The target is a STAS/SEC14 domain-containing protein from an unclassified Hymenobacter, possibly a single domain of it.

Target sequence: MNLRLLHAGPYLTTYYDSHNDWLYADWQGELTLPAAQAASLDFVRCYLHHSYPRVLNSNALVTSVSWDVTPWLAQEVLPAMEFAGVQQLAWVCAPALRGRHMAQEIANRLPHMSLTLFSDLEEAVAWLQRTRADCSSGCARPPRRPTIQAQMETAFQRLTHQVTAQQFEAKNTISY

Starting binder: MDLIDEYLEALKKAKTKEEMQEIYEDFIEKIESAKSDGKITDEEESEYMHLFFSALLQKYEELQ

Folding the sequences together gives this model.
């Protein structure tokens, strides 16, 4: 791997791997819904002006996940990533977390994305490298069409407003 | 399949995300206890997890 840092936050660090030509999303810590929502915005932002069809997503350093994080990602984030042109996602699950089954059910619902679960980062890397052949068989990645670009910008703005409103409501609920 | 039927019915009746969270936590504790006590096999655990999380995702979508 030859990693270039794109974003670093308390729950997610995102790299571009220039050797493999994929995004590496390295999650960590206790993922409450607000924490996962904030980190997901930073990740989706990487796609506003770039296309990365392959993603290495690791939860290996995640210590807990609230029950509603994975369903929320499935409803709001993963469809946006599929729309943005993500074709292959390797998801490294922490062994102590029960989210593996939920993530598998989500994978069955994404018709344009190959999502595969792993318990080991090296297996995930090997899988992504092995499946690269279909993407490299004479296909260049075309520039994103202007209509798709406009839709992506709108989707990102919508997601930003949703997350900002939910985090504001969570703070006010605790006050009352 | 008595173990899973209770939780699938509870998910059908749930009306809020808070109810879903309670059902989820009870299910996970029950399955882990049953597996630890040797009352279910690895294959039964996998089937119960599949059925429960499929229903959980469906209910989550309905409450949005």
């Amino acid at each position: 791997m030859n990693l270039r840092l794109l974003h670093a936050g308390p729950y997610l660090t995102t790299y571009y791997d220039s050797h493999n030509d994929w995004l590496y999303a390295d999650w960590q810590g206790e993922l409450t819904l607000p924490a996962a929502q904030a980190a997901s915005l930073d990740f989706v932002r990487c796609y506003l002006h770039h296309s990365y069809p392959r993603v290495l997503n690791s939860n290996a350093l995640v210590t807990s996940v609230s029950w509603d994080v994975t369903p929320w990602l499935a409803q709001e984030v993963l469809p946006a990533m599929e729309f943005a042109g993500v074709q292959q996602l390797a998801w490294v699950c922490a062994p102590a977390l029960r989210g593996r089954h939920m993530a598998q059910e989500i994978a069955n619902r994404l018709p344009h994305m190959s999502l595969t679960l792993f318990s080991d980062l090296e297996e995930a890397v090997a899988w992504l490298q092995r499946t690269r052949a279909d993407c490299s068989s004479g296909c260049a990645r075309p520039p994103r069409r202007p209509t798709i670009q406009a839709q992506m910008e709108t989707a990102f703005q919508r997601l930003t407003h949703q997350v900002t409103a939910q985090q504001f409501e969570a703070k006010n609920t605790i006050s009352y | 399949m008595d173990l899973i039927d209770e939780y699938l019915e509870a998910l059908k009746k749930a009306k809020t995300k808070e109810e879903m969270q309670e059902i989820y936590e009870d299910f996970i504790e029950k399955i882990e206890s049953a597996k630890s006590d040797g009352k279910i096999t690895d294959e039964e655990e996998s089937e119960y997890m599949h059925l429960f999380f499929s229903a959980l995702l469906q209910k989550y979508e309905e409450l949005q």

All structures and binding effects here were computed, not measured.

## Tyr24→Lys and Glu32→Ile

In the binder's second helix, Tyr24 lay against target Trp67, a loop residue, and Glu32 formed a salt bridge with target Arg98. Together the substitutions were predicted to weaken affinity greatly, so the starting design remained the incumbent. The variant could not be placed reliably. Losing an aromatic contact, a charge pair or both may explain this.

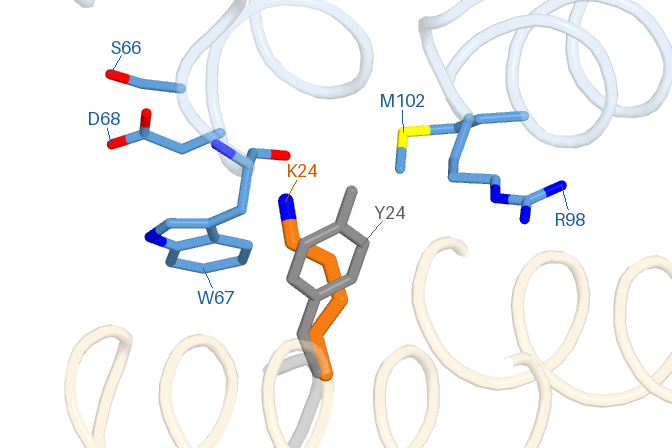
Tyr24→Lys overlaid on the earlier pose near target Trp67 and Arg98, with the old side chain gray, the new one orange and target residues blue. Throughout, dashed lines are the polar contacts of just the one model drawn; some don't hold up in repeat predictions, and the text doesn't count them.

## Leu57→Tyr and Tyr60→Ser

In the binder's third helix, Leu57 touched target Pro71, Glu105 and Arg109, while Tyr60 touched target Trp67, Pro71 and Trp72. The pair left the predicted interaction about the same and was not kept. In a shifted pose, Tyr57 met target Thr70, Pro71, Ala74 and Arg109, and Ser60 retained Trp67 and Pro71. The new ring may have compensated for the one removed.

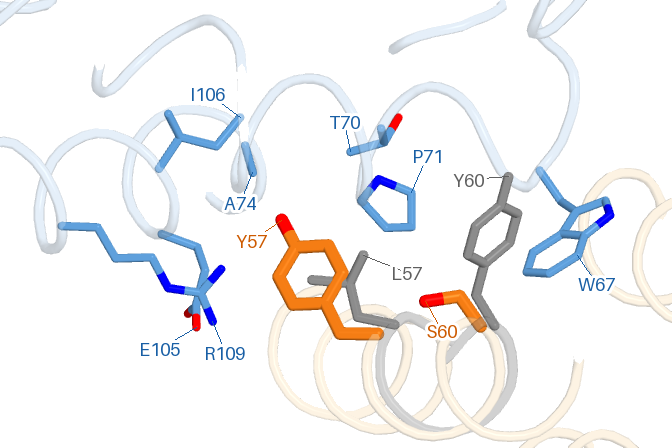
Leu57→Tyr and Tyr60→Ser near target Trp67, Pro71 and Arg109, with the old binder overlaid on the new pose.

## Met20→Ile and Tyr24→Lys

Both original residues rested against target Trp67. The computed call was far worse, and the incumbent stayed. No dependable pose emerged. Tyr24→Lys had now featured in two heavy losses, suggesting that a flexible, charged chain replaces the ring poorly, though it was never tested alone.

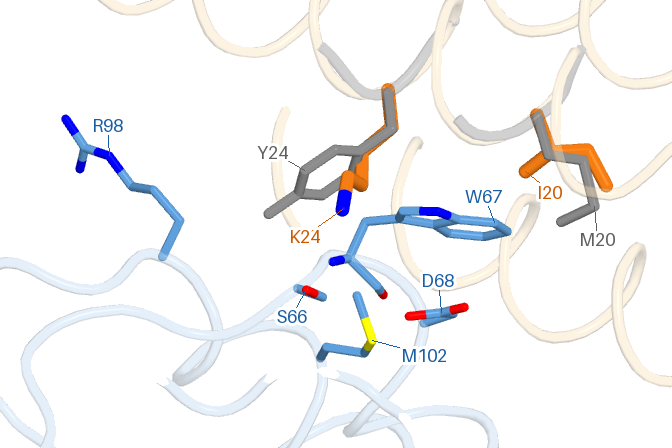
Met20→Ile and Tyr24→Lys overlaid on the earlier pose near target Trp67 and Met102.

## Phe53→Ser

Phe53, in the binder's third helix, contacted target His101 and Met102. Serine improved predicted affinity, and this variant became the incumbent. Ser53 still touched Met102, and binder Leu56 now reached it too. Removing the bulky ring probably let the helix settle closer.

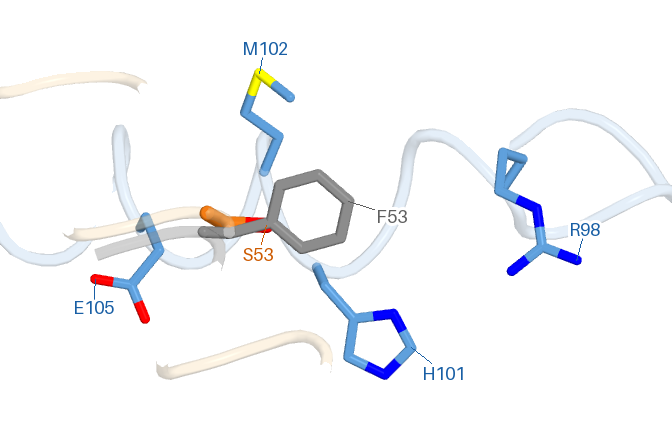
Phe53→Ser beside target His101 and Met102.

## Tyr60→Val

Binder Tyr60 spanned target Trp67, Pro71 and Trp72. Valine sharply weakened the modelled interaction and was dropped. It no longer reached Trp72, and as the pose moved, binder Leu57 traded target Met102 and Glu105 for Gln75. A short side chain probably cannot fill this patch without help, such as Tyr57 may have given earlier.

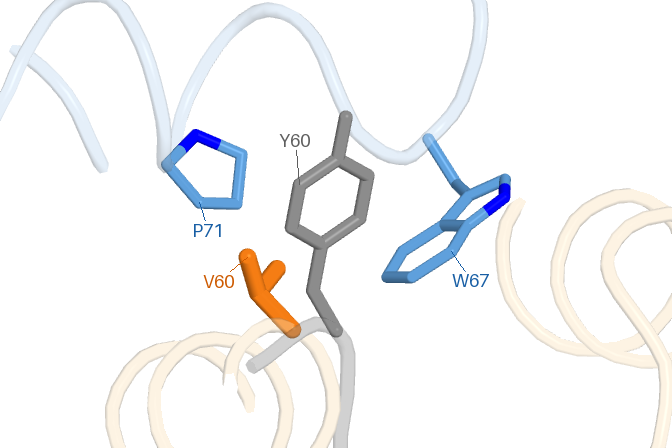
Tyr60→Val near target Trp67 and Pro71, with the old binder overlaid on the new pose.

## Met20→Tyr

Binder Met20 leaned on target Trp67. The predicted call for tyrosine was far worse, leaving the incumbent in place. The complex had no trustworthy arrangement. A rigid ring may not fit a space that flexible methionine can adapt to.

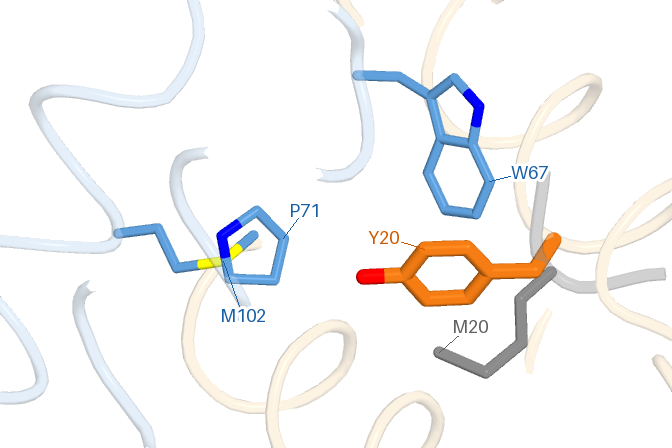
Met20→Tyr near target Trp67, Pro71 and Met102.

## Ile31→Glu and His50→Tyr

Binder Ile31 grazed target Arg98, and binder His50 hydrogen-bonded to target Glu105. Predicted affinity was essentially unchanged, and neither substitution was kept. Glu31 found no lasting partner, and Tyr50 only brushed target His101. New hydrogen bonds from binder Lys17 and Gln21 to target Trp67 may have offset the lost one.

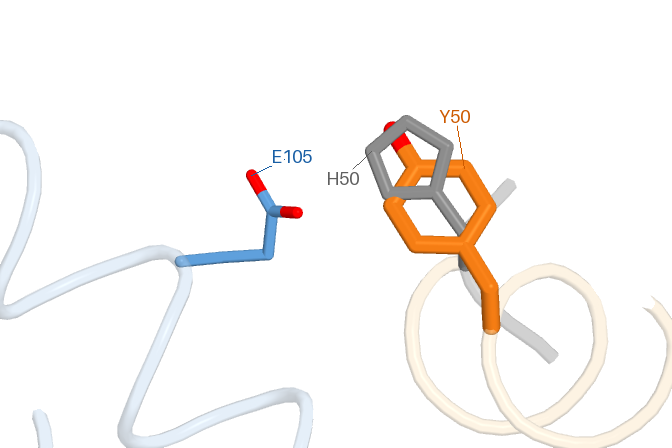
His50→Tyr beside target Glu105.

## Lys17→Val and Tyr24→His

Both second-helix residues bordered target Trp67. The pair greatly weakened the computed interaction and was discarded. Both replacements still touched Trp67, and His24 hydrogen-bonded to it and to the backbone of target Arg98. However, binder Leu57 lost target Pro71 and binder Tyr60 lost target Trp72, so the added polar contacts apparently did not repay the lost packing.

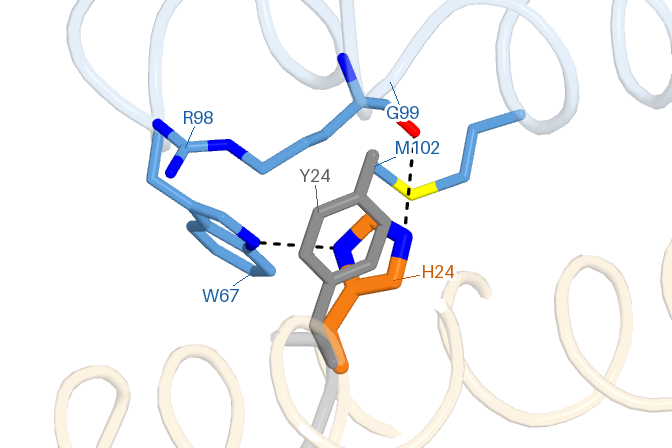
Tyr24→His near target Trp67 and Arg98, with the old binder overlaid on the new pose.

## Met20→Glu and Leu56→Ala

Binder Met20 touched target Trp67, and binder Leu56 touched both Trp67 and Met102. The modelled call was far worse, and the incumbent held. Glu20 stayed against Trp67, Ala56 made no steady contact, and the salt bridge to target Arg98 passed from binder Glu32 to Glu25. Adding charge to a nonpolar cluster while hollowing it out was probably costly.

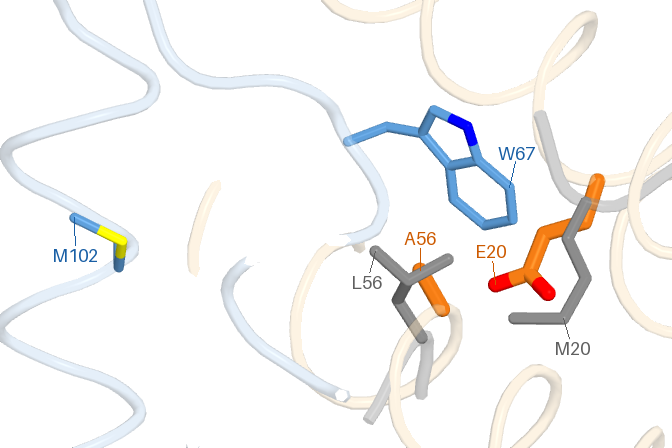
Met20→Glu and Leu56→Ala near target Trp67 and Met102.

## Met49→Thr

Met49, in the binder's third helix, lay against target His101. Threonine left predicted affinity roughly as it was and was not adopted. It kept that contact in a shifted pose, where binder Glu32 exchanged its salt bridge for a hydrogen bond to the backbone of target Leu97. Contacts with target Met102 thinned while binder Gln21 gained some around target Trp67, perhaps balancing out.

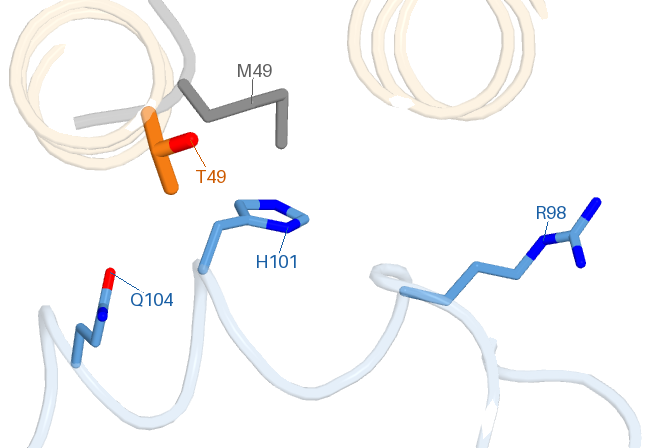
Met49→Thr near target Arg98, His101 and Gln104.

## Tyr60→Glu

Binder Tyr60 covered target Trp67, Pro71 and Trp72. Glutamate was predicted to weaken the interaction severely and was not retained. The binding pose became uncertain. A carboxylate probably suits these nonpolar rings poorly, and target Asp68 nearby could repel it.

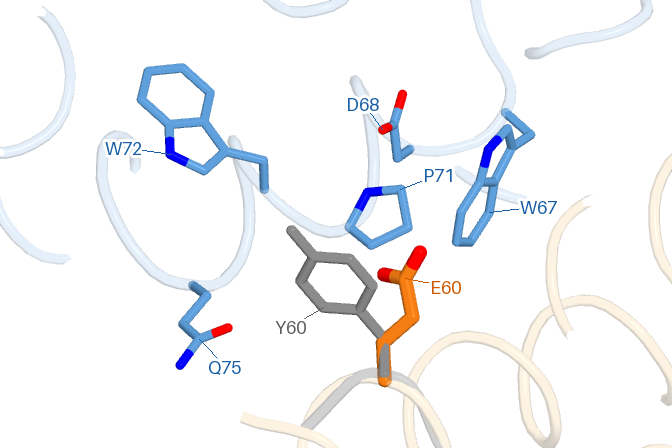
Tyr60→Glu overlaid on the earlier pose near target Trp67, Asp68, Pro71 and Trp72.

## Lys17→Phe and Gln21→Ile

These binder residues, a helical turn apart, both flanked target Trp67. The computed call was far worse, so the incumbent stood. No convincing pose was found. Added hydrophobicity was evidently not enough, and long, flexible chains with polar tips may fit this edge better.

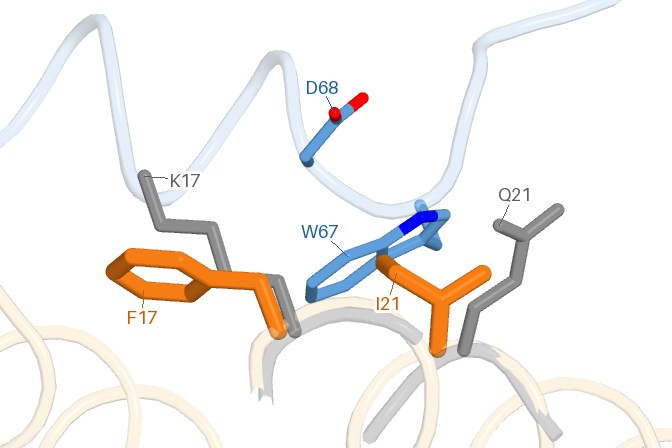
Lys17→Phe and Gln21→Ile overlaid on the earlier pose near target Trp67 and Asp68.

## Glu32→Gln and Tyr60→Val

Binder Glu32 paired with target Arg98, and binder Tyr60 sat on target Trp67, Pro71 and Trp72. Predicted affinity fell steeply, and the variant was set aside. Its placement was unreliable. Val60 had already been damaging alone, so the cost of neutralizing position 32 could not be judged.

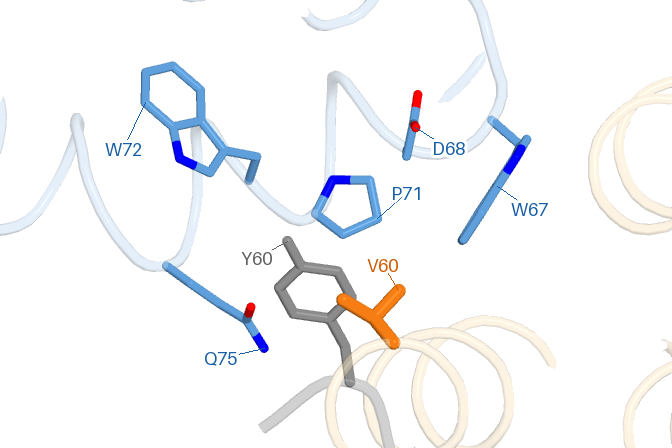
Tyr60→Val near target Trp67, Pro71 and Trp72.

## Gln21→Arg and Glu61→Ala

Binder Gln21 touched target Trp67, while Glu61, in the binder's third helix, had no stable partner on the target. The pair strengthened the predicted interaction and became the incumbent. Arg21 stayed against Trp67, Ala61 skimmed target Gln75, and binder Tyr60 gained Gln75 too. Arginine can stack on tryptophan and alanine favors helices, so either might have helped.

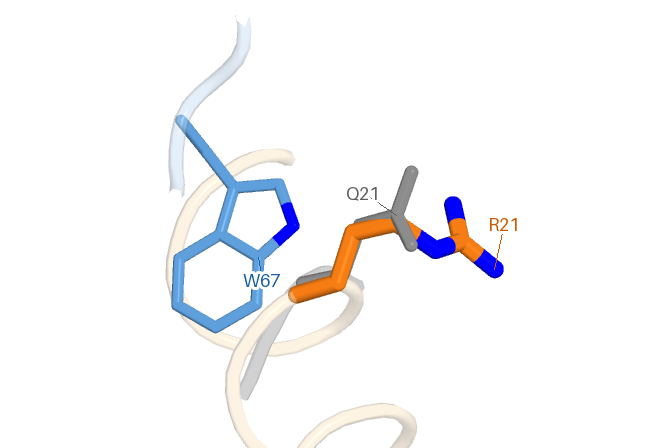
Gln21→Arg beside target Trp67.

## His50→Ser and Leu56→Val

Binder His50 hydrogen-bonded to target Glu105, and binder Leu56 contacted target Trp67 and Met102. The modelled call was better, and both substitutions were carried forward. Ser50 made only glancing contacts, and Val56 kept Met102. Binder Ser53 gained a hydrogen bond to the Met102 backbone, and binder Leu57 picked up Glu105. Smaller side chains may again have allowed a closer fit.

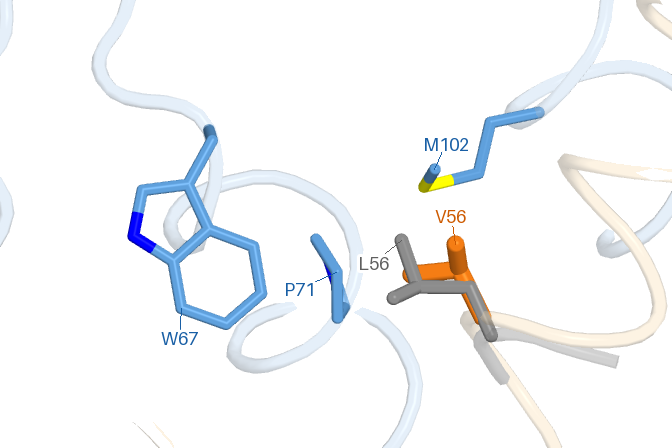
Leu56→Val near target Trp67, Pro71 and Met102.

## Glu32→Asp and Gln64→Ser

Binder Glu32 formed a salt bridge with target Arg98, and the binder's terminal Gln64 touched target Gln75. The pair improved predicted affinity and became the incumbent. Asp32 preserved the bridge, Ser64 hydrogen-bonded to Gln75, and binder Met49 reached Arg98. The shorter chains may hold these polar contacts with less loss of freedom, though their effects were not separated.

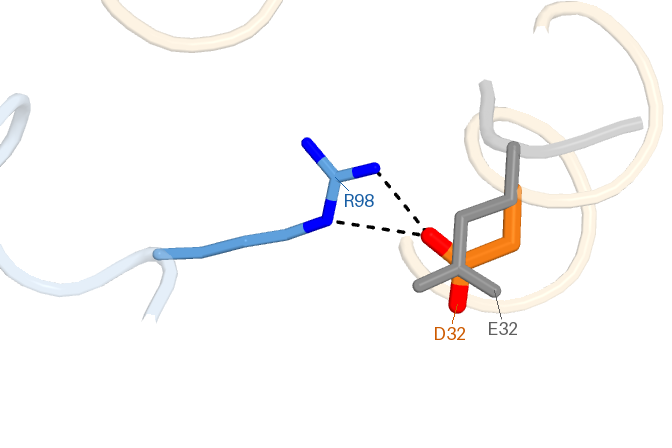
Glu32→Asp beside target Arg98.

## What the predictions favor

The best design was that last incumbent, predicted to bind far better than the start, with a confidently modelled interface. It carried Gln21→Arg, Glu32→Asp, His50→Ser, Phe53→Ser, Leu56→Val, Glu61→Ala and Gln64→Ser.

Final binder: MDLIDEYLEALKKAKTKEEMREIYEDFIEKIDSAKSDGKITDEEESEYMSLFSSAVLQKYAELS

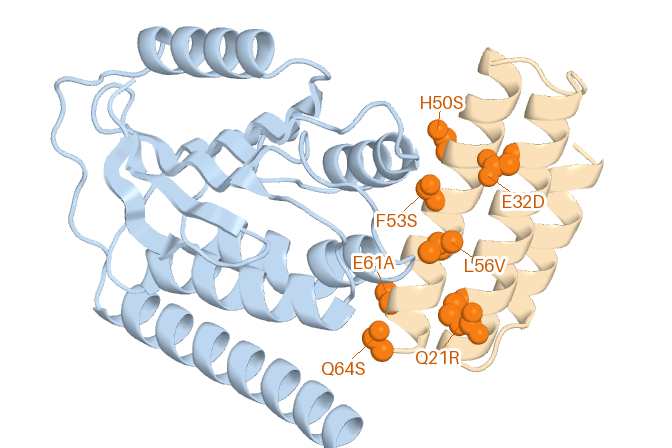
The final complex, with the target pale blue, the binder pale orange and side chains that differ from the start as orange spheres.

The predictions favor surrounding target Trp67 with flexible Met20, aromatic Tyr24 and Tyr60, and long-chained Lys17 and Arg21 on the binder. Tyr60 also covers target Pro71 and Trp72, beside the binder's Leu57, which extends across Met102, Glu105, Ile106 and Arg109.

Facing target His101 and Met102, they favor small binder residues: serine at 53 and, as a pair, serine at 50 with valine at 56. Around the edges, the binder's acidic Asp32 and Glu45 pair with target Arg98, while its Ser54 and Ser64 hydrogen-bond to target Arg109 and Gln75, respectively.

They disfavor tyrosine at binder position 20, and valine or glutamate at 60. Every variant that replaced Lys17, Met20 or Tyr24 was predicted to bind far worse, though mostly with a second substitution present, so these residues are best preserved.